# Reading the interface of a minibinder against a polyketide cyclase

A tryptophan marks this site on a polyketide cyclase from unclassified Candidatus Rokubacteria. It sits between arginine-bearing loops and a stretch of helix that mixes hydrophobic side chains with more arginines. All structures and outcomes here come from computation, with no affinity ever measured.

The target sequence: MRWFTLDRVDLDYGRTGPHRVCHAAVLDVPPARVFEVLTGDGWLEWFPDMRQIEWSPPRGVGGTRHVRLGHSEARERFLAWEPATRFAFSVERSTVRALKAILVDFRLTPIADGRRARVDLCWHYELRGAWRPLHFLVRRRFRVIVEAALAGLEKFVNARSVDRDMAG

The starting binder, a 76-residue minibinder: EEEEEEEEEEEEDVKEDLEHDLAFLESLEEFLEEQEEEVRERAEHNGEDLEGELEWIKRAKELLEMMMKKVKKALQ

This is the structural model for those sequences.
């Protein structure tokens, strides 16, 4: 399986990049709990088509993660690792030649006195030039993924916080 | 002389790139089939007018099929 190198981007890409898809959800757990889930292996259960995940140190900015999503693979590099506040990463290598750059940015905001969390998820991206005619389709797919991811995260977090933490 | 060797290596890279391109296009085709099924179920279940959604999907499939044909031809 051949790997392609994406453009190296930083957090500023969220402001300067050409395209984005964003969605928000309110979860019935504190932001710190959401962050714990985002930095754990629960992605295999709540994120659409995540089949394999492998974390490489450090557990923080500069660390990486290898993931398999359906038939595609990616190596992600963490750009923000801020407990209860922000988890963000770029894709530095992938098996999808169409992607020029991608930044995934989770922002967490406390609500209801910190008992609940607003999660804002944005995917910032750019396609290589030959793929621009398909942008409208890729944008639709990314929107579906982002929406499904937040729905899956909500279900996962609610189920895990009640059963596993309290079953003792 | 080096140009010929680079062209042969480039040709092998192009073929592998095209194979990855085809796989990506096939994943988009699968995505569109899932979207169409979901839209038709919503239309049937809720009685919603989703003609715009189905037209969008049809146009996307036509473009995708055209691109897939080009990639497949280049791989022959």
């Amino acid at each position: 399986m051949r790997w392609f190198t994406l453009d190296r981007v930083d957090l500023d890409y969220g402001r300067t990049g050409p395209h984005r898809v964003c969605h928000a959800a309110v979860l019935d757990v504190p932001p710190a709990r959401v962050f714990e889930v985002l930095t754990g292996d629960g992605w295999l259960e709540w994120f659409p088509d995540m089949r394999q995940i492998e974390w490489s140190p450090p557990r923080g900015v500069g660390g990486t993660r290898h993931v398999r999503l359906g038939h595609s693979e990616a190596r992600e590099r963490f750009l923000a690792w801020e407990p209860a506040t922000r988890f963000a990463f770029s894709v530095e290598r992938s098996t999808v030649r169409a992607l020029k750059a991608i930044l995934v940015d989770f922002r967490l905001t406390p609500i209801a006195d910190g008992r609940r969390a607003r999660v804002d998820l944005c995917w910032h991206y750019e396609l290589r030039g030959a793929w621009r005619p398909l942008h409208f389709l890729v944008r639709r797919r990314f929107r579906v993924i982002v929406e499904a991811a937040l729905a899956g995260l909500e279900k996962f977090v609610n189920a895990r916080s009640v059963d596993r933490d309290m079953a003792g | 002389e080096e140009e010929e060797e680079e062209e042969e290596e480039e040709e092998e890279d192009v073929k592998e790139d095209l194979e990855h391109d085809l796989a990506f296009l096939e994943s988009l085709e699968e995505f569109l089939e899932e979207q169409e099924e979901e839209v038709r179920e919503r239309a049937e279940h809720n009685g919603e007018d989703l003609e715009g959604e189905l037209e969008w999907i049809k146009r996307a499939k036509e473009l995708l099929e055209m691109m897939m044909k080009k990639v497949k031809k280049a791989l022959q």

The tryptophan is target W131. Binder helix 1 runs past target R2, F4 and R97, across W131, and on to L137, R140 and R141. Helix 2 lies against target L134, F136, L137 and R140. Each variant is built on and compared with the best design so far, called the template. Substitutions always refer to the binder.

## Where the two helices meet the target

We begin with H20S/W56M/L64V. Binder H20 lies against target M1, R2, F4 and T95 and hydrogen-bonds to the R2 backbone. W56 rests on target F136, L137 and R140, while L64 has no steady contact. With these substitutions, predicted binding comes out stronger than for the starting design, and all three enter the template.

S20 keeps F4 and hydrogen-bonds to the T95 backbone. M56 only grazes R140, and V64 brushes L134 and L137. Smaller side chains may let the helices settle more comfortably, but the contacts do not explain the gain or single out one substitution.

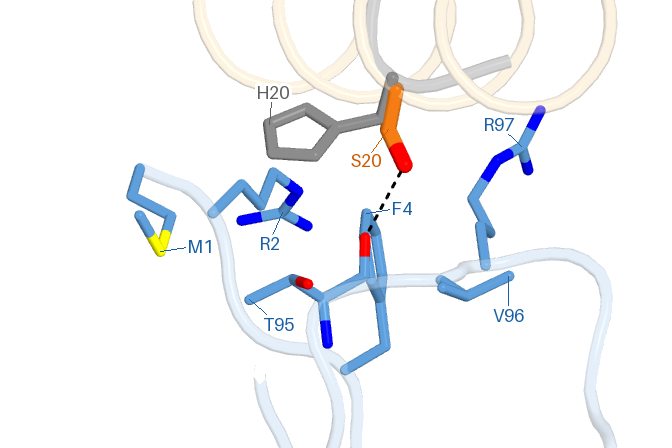
H20S beside target M1, R2, F4 and T95 to R97, with the old side chain gray, the new one orange and target residues blue. Each close-up shows one of several predicted models, with close polar atoms joined by dashes; only those that persist from model to model count as bonds in the text.

In F31L/M67F, binder F31 starts out spanning target L137, R140, R141 and V144, and M67 touches target W131 and L134. The variant shows greatly reduced binding in the prediction, and the template stands.

L31 reaches only R141. F67 trades W131 for P133 while keeping L134, and binder F24 picks up target V138. A broad ring can cover both hydrophobic residues and the aliphatic stems of arginines, so losing F31 is a plausible cause, although F67 may share the blame.

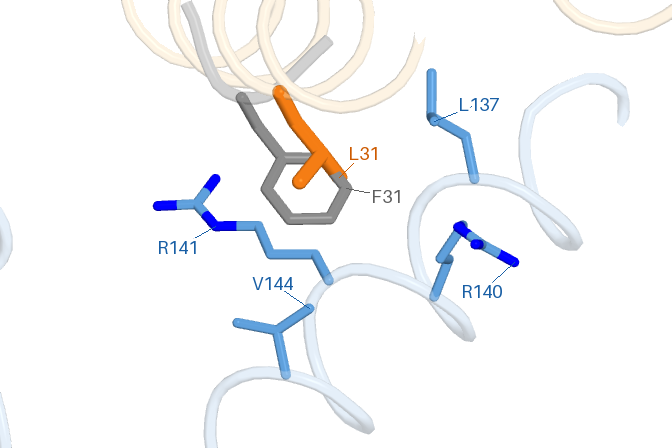
F31L with target L137, R140, R141 and V144.

S20Q/A60Y replaces the serine that contacts target F4 and T95 and the alanine that touches target F136. The modelled grip is no tighter or looser than before, so neither substitution is kept.

Q20 reaches M1 and R2 and hydrogen-bonds to the backbones of R2 and T95. Y60 lies on L137 instead of F136. Both residues give up one partner to gain others, which may leave the balance even.

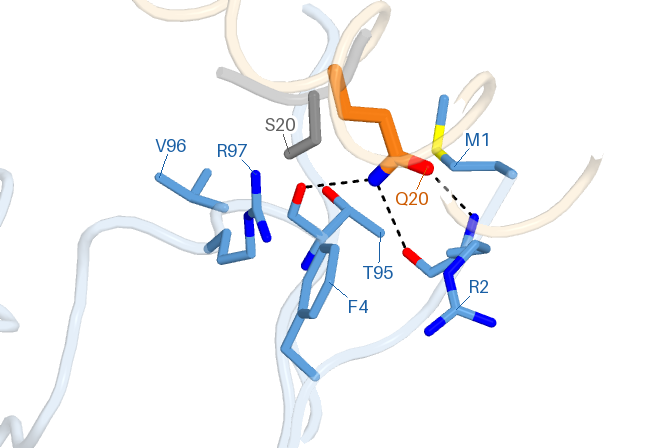
S20Q with target M1, R2, F4 and T95 to R97.

## Helix 1 and the arginines

D17Q/S27H changes two polar contacts. Binder D17 forms a salt bridge with target R2 and lies against F4 and R97, while S27 hydrogen-bonds to target R141. The predicted outcome is a loss of affinity, and the variant is set aside.

Q17 retains F4 and R97 but leaves R2. H27 touches target H71 and makes no bond to R141. Either lost link could matter, since the two go together here.

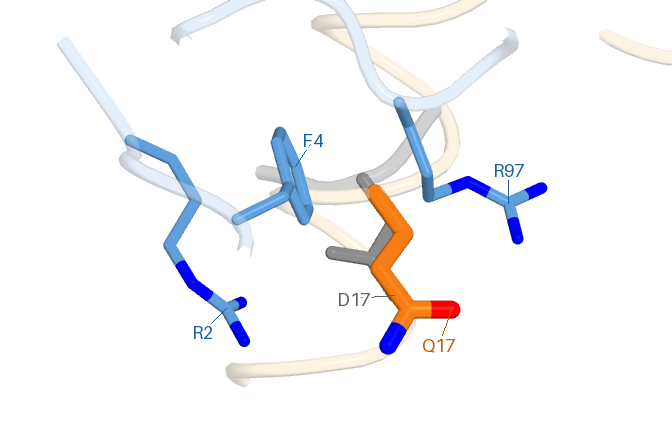
D17Q with target R2, F4 and R97.

E16N/D17W/D21F alters binder E16, which touches target R2, along with D17 and its bridge to R2. It also replaces D21, which forms a salt bridge with target R97 and contacts W131. Computed binding comes out far weaker than for the template, which is retained.

N16 still touches R2, but W17 lies on R97, A130 and W131, and F21 on W131 and L134. Nearby, binder S20 exchanges F4 and T95 for R97, L25 loses W131, and F24 gains L134 and V138. Removing three acids beside these arginines while adding two bulky rings probably both spoils the charge match and shifts the helix.

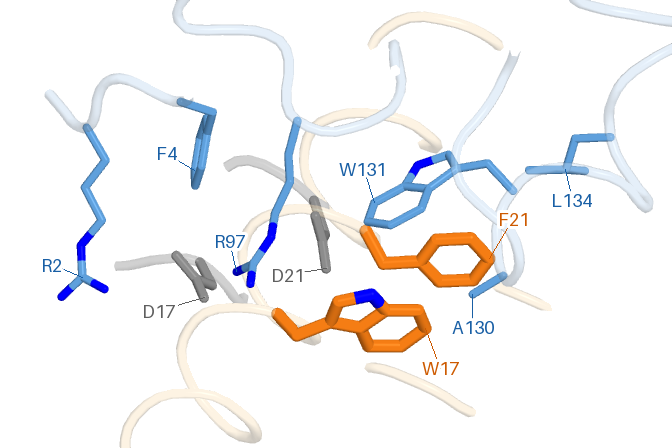
D17W and D21F with target R2, F4, R97, A130, W131 and L134.

E16M/D17N removes the two acids that contact target R2, with D17 also touching F4 and R97. This variant shows essentially unchanged binding in the model and is not adopted.

M16 stays against R2, while N17 keeps only R97. The salt bridge from position 17 therefore seems dispensable, perhaps because binder D13 also pairs with R2 in the template. That shifts suspicion toward S27H and the aromatic substitutions in the previous two variants.

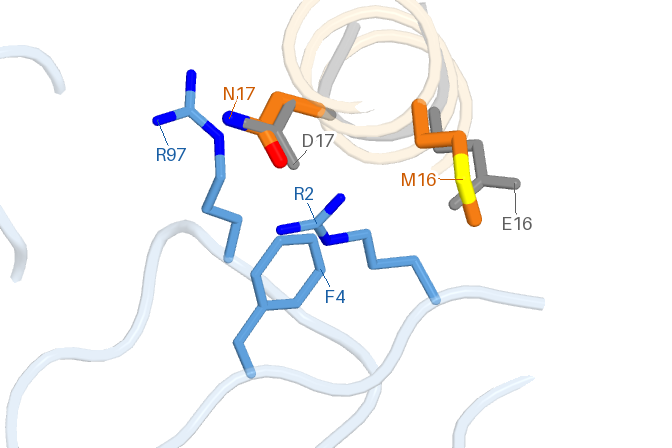
D17N and E16M with target R2, F4 and R97.

S20M/F24K/S27E replaces S20, next to target F4 and T95, and S27, the partner of target R141. Between them, binder F24 covers target V96, A98 and W131. The predicted grip is much looser than before, and the template stays.

M20 lies on R2, F4 and T95 without the backbone hydrogen bond. K24 keeps W131 and bonds to target S72, while E27 scarcely reaches H71 or R141. Binder D13 swaps its R2 salt bridge for a backbone hydrogen bond, D17 loses R2, and A60 loses F136. A positive charge on a hydrophobic patch flanked by arginines is a likely liability, though the other substitutions may contribute.

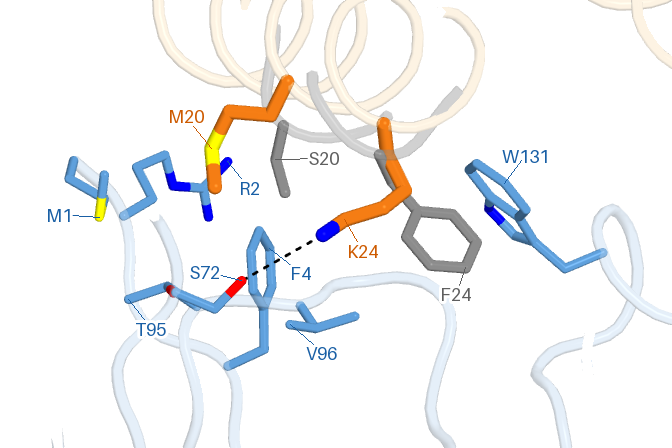
F24K and S20M with target M1, R2, F4, S72, T95, V96 and W131.

D17I/E53D tests two salt bridges, from binder D17 to target R2 and from binder E53 to target R140. The prediction is no real change in affinity, and neither substitution carries forward.

I17 still lies against R2, F4 and R97, whereas the shorter D53 has no steady partner. Exposed salt bridges compete with water, which may explain why both can go at so little apparent cost.

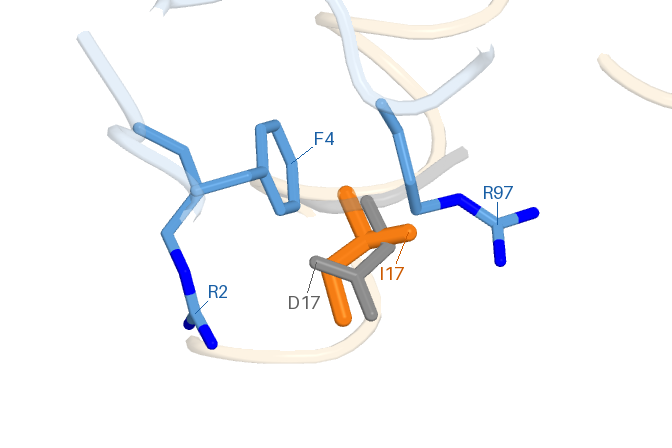
D17I with target R2, F4 and R97.

## Across the tryptophan

D17E/F24V/S27D changes the acid paired with target R2, the ring over target V96, A98 and W131, and the serine bonded to target R141. Expected binding comes out about equal to that of the template, which remains in place.

E17 moves its salt bridge to R97, and D27 forms one with R141. V24 keeps only W131. Binder S20 gains a bond to the R97 backbone, and M67 loses W131. Position 24 apparently can do without a ring. At 27, the short serine and aspartate both engage R141, whereas the larger histidine and glutamate do so poorly or not at all, suggesting that length matters.

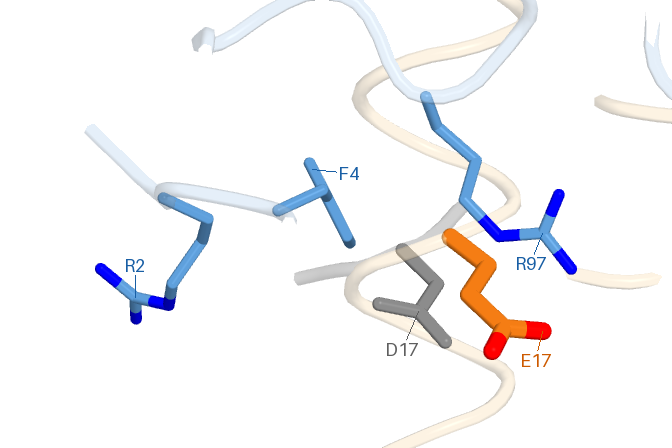
D17E with target R2, F4 and R97.

E16D/F24T/E53M again replaces the ring on target V96, A98 and W131, together with the glutamates that meet target R2 and R140. The variant shows about the same computed binding and is not kept.

D16 forms a salt bridge with R2, T24 touches W131, and M53 has no steady contact. Binder L28 gains target V138, V64 settles on L134, and S20 bonds to the R97 backbone, while D17 loses R2 and M67 loses W131. Since valine and threonine are both tolerated, any harm from K24 more likely reflects its charge or length than the missing ring.

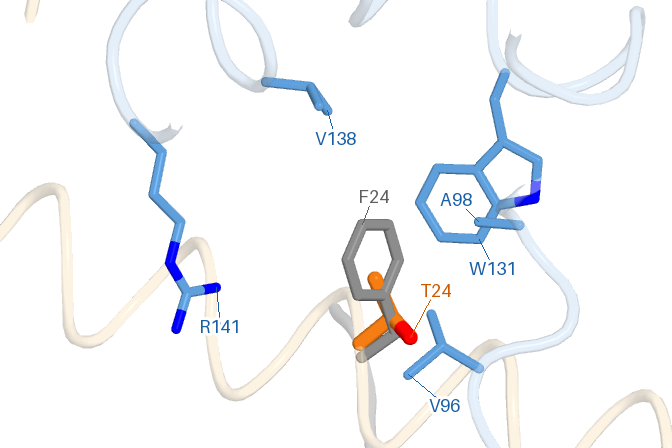
F24T with target V96, A98, W131, V138 and R141.

## Helix 2 and the hydrophobic ridge

M56F/A60Y changes binder M56, which only grazes target R140, and A60, which touches target F136. The modelled grip is tighter than before, and both substitutions join the template.

F56 covers F136, L137 and R140, and Y60 lies on L134 and L137. Binder S20 loses its bond to T95. Rings one helical turn apart plausibly bury this hydrophobic ridge more completely. A60Y brought no gain alongside S20Q, so F56 or the pairing may be responsible, but F56 is never tested alone.

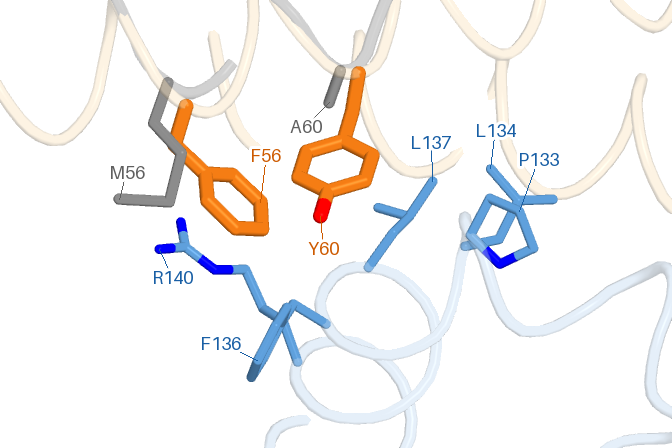
A60Y and M56F with target P133, L134, F136, L137 and R140.

## The edges of the interface

D17T/M67Y replaces the aspartate on target R2, F4 and R97 and the methionine on target W131 and L134. No change in affinity is predicted, and the template holds.

T17 hydrogen-bonds to R2 and keeps F4 and R97. Y67 retains both of methionine's partners and bonds to the target A130 backbone. Each largely preserves the old residue's role, which may explain the tie. Tolerance of a ring at 67 also points toward F31L in the earlier loss, although the ring and template differ.

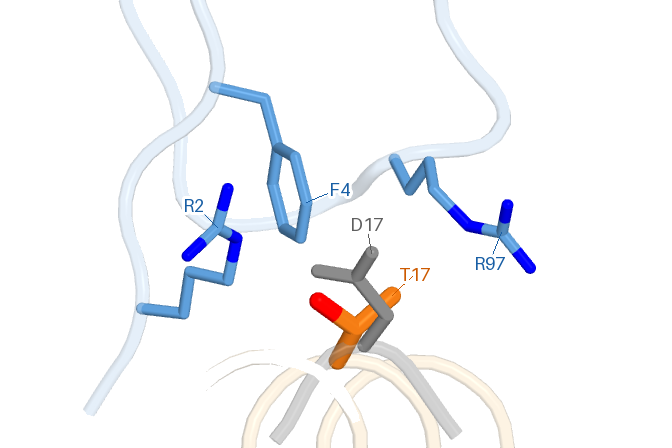
D17T with target R2, F4 and R97.

In E5H/S20Q/E38A, neither binder glutamate has a steady target contact, and S20 now touches only target F4. Predicted binding comes out level with the template, so the variant is not adopted.

H5 and A38 make no steady contact either. Q20 again reaches M1 and R2 and bonds to the R2 and T95 backbones. Binder E16 gains a bond to the M1 backbone, while F56 loses L137. Extra hydrogen bonds on this exposed edge may merely replace bonds to water.

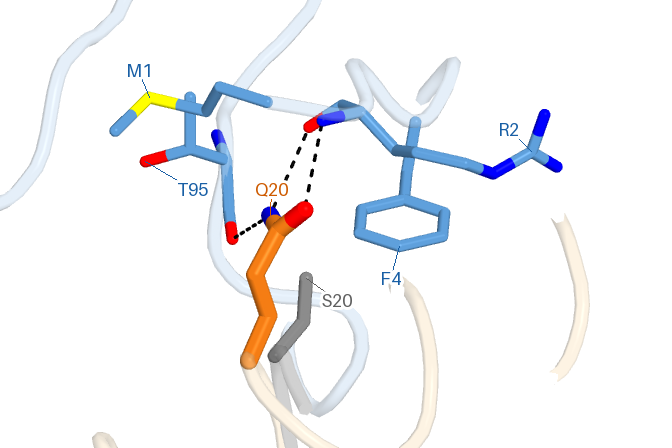
S20Q with target M1, R2, F4 and T95.

E9L/D17T changes binder E9, which has no steady partner, and D17, the acid paired with target R2. The variant shows unchanged binding in the prediction, leaving the template as it is.

L9 stays clear of the target, and T17 again bonds to R2 while touching F4 and R97. A hydroxyl seems an adequate replacement for the carboxylate here.

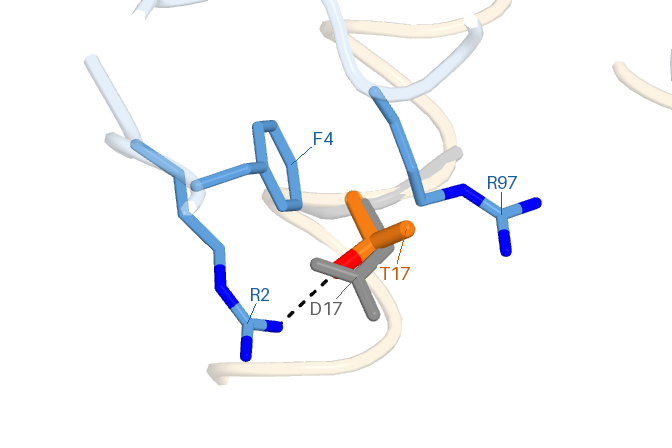
D17T with target R2, F4 and R97.

E3D/E5H alters two glutamates near the binder's N terminus, neither in steady contact with the target. The computed grip is neither tighter nor looser, and the substitutions are dropped.

D3 and H5 likewise find no partner, so this end of helix 1 probably lies outside the interface.

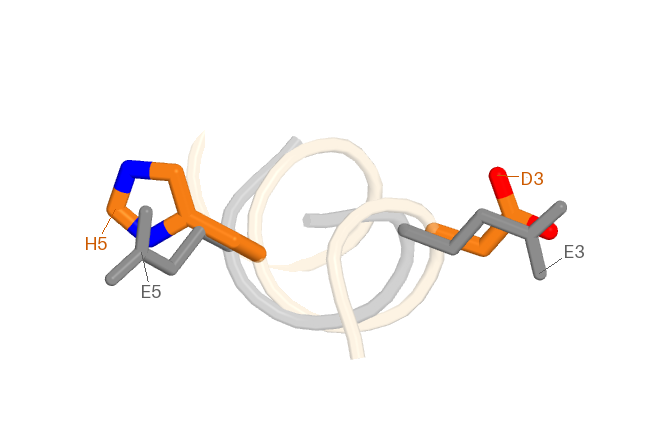
E3D and E5H, with no target residue close enough to be drawn.

E5H/M67Y pairs the same outlying glutamate with the methionine on target W131 and L134. The predicted outcome is no change in affinity, and the template is retained.

H5 has no steady contact, while Y67 again keeps W131 and L134 and bonds to the A130 backbone. Either methionine or tyrosine appears to cover this edge adequately.

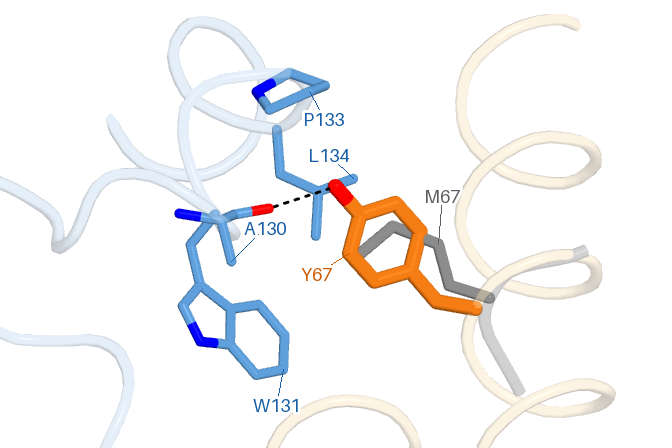
M67Y with target A130, W131, P133 and L134.

## The interface as a whole

The best design is the template produced by M56F/A60Y. It differs from the start by H20S/W56F/A60Y/L64V, has a confidently modelled interface, and is predicted to bind more strongly.

Its sequence: EEEEEEEEEEEEDVKEDLESDLAFLESLEEFLEEQEEEVRERAEHNGEDLEGELEFIKRYKELVEMMMKKVKKALQ

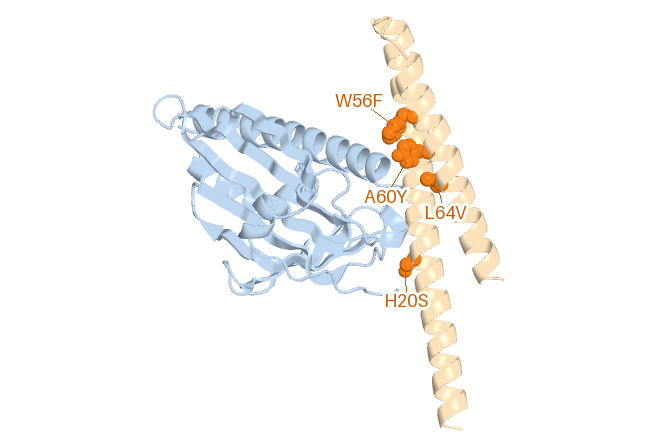
The whole final complex, with the target pale blue, the binder pale orange and the side chains that differ from the start as orange spheres.

The predictions favor broad hydrophobic coverage of the target from L134 to V144. Binder F31, F56 and Y60 supply the rings, supported by L28, L32 and L63. Around target W131, they favor an uncharged residue at binder position 24 and methionine or tyrosine at 67, with D21 pairing with target R97. A short serine or aspartate at 27 suits target R141.

Near target R2, binder D13 supplies a salt bridge, serine or glutamine serves at 20, and positions 16 and 17 accept varied side chains. The salt bridge from binder E53 appears optional. The predictions argue against shrinking F31, placing lysine at 24, lengthening the side chain at 27, or crowding 17 and 21 with rings, although each of those warnings comes from variants with several substitutions.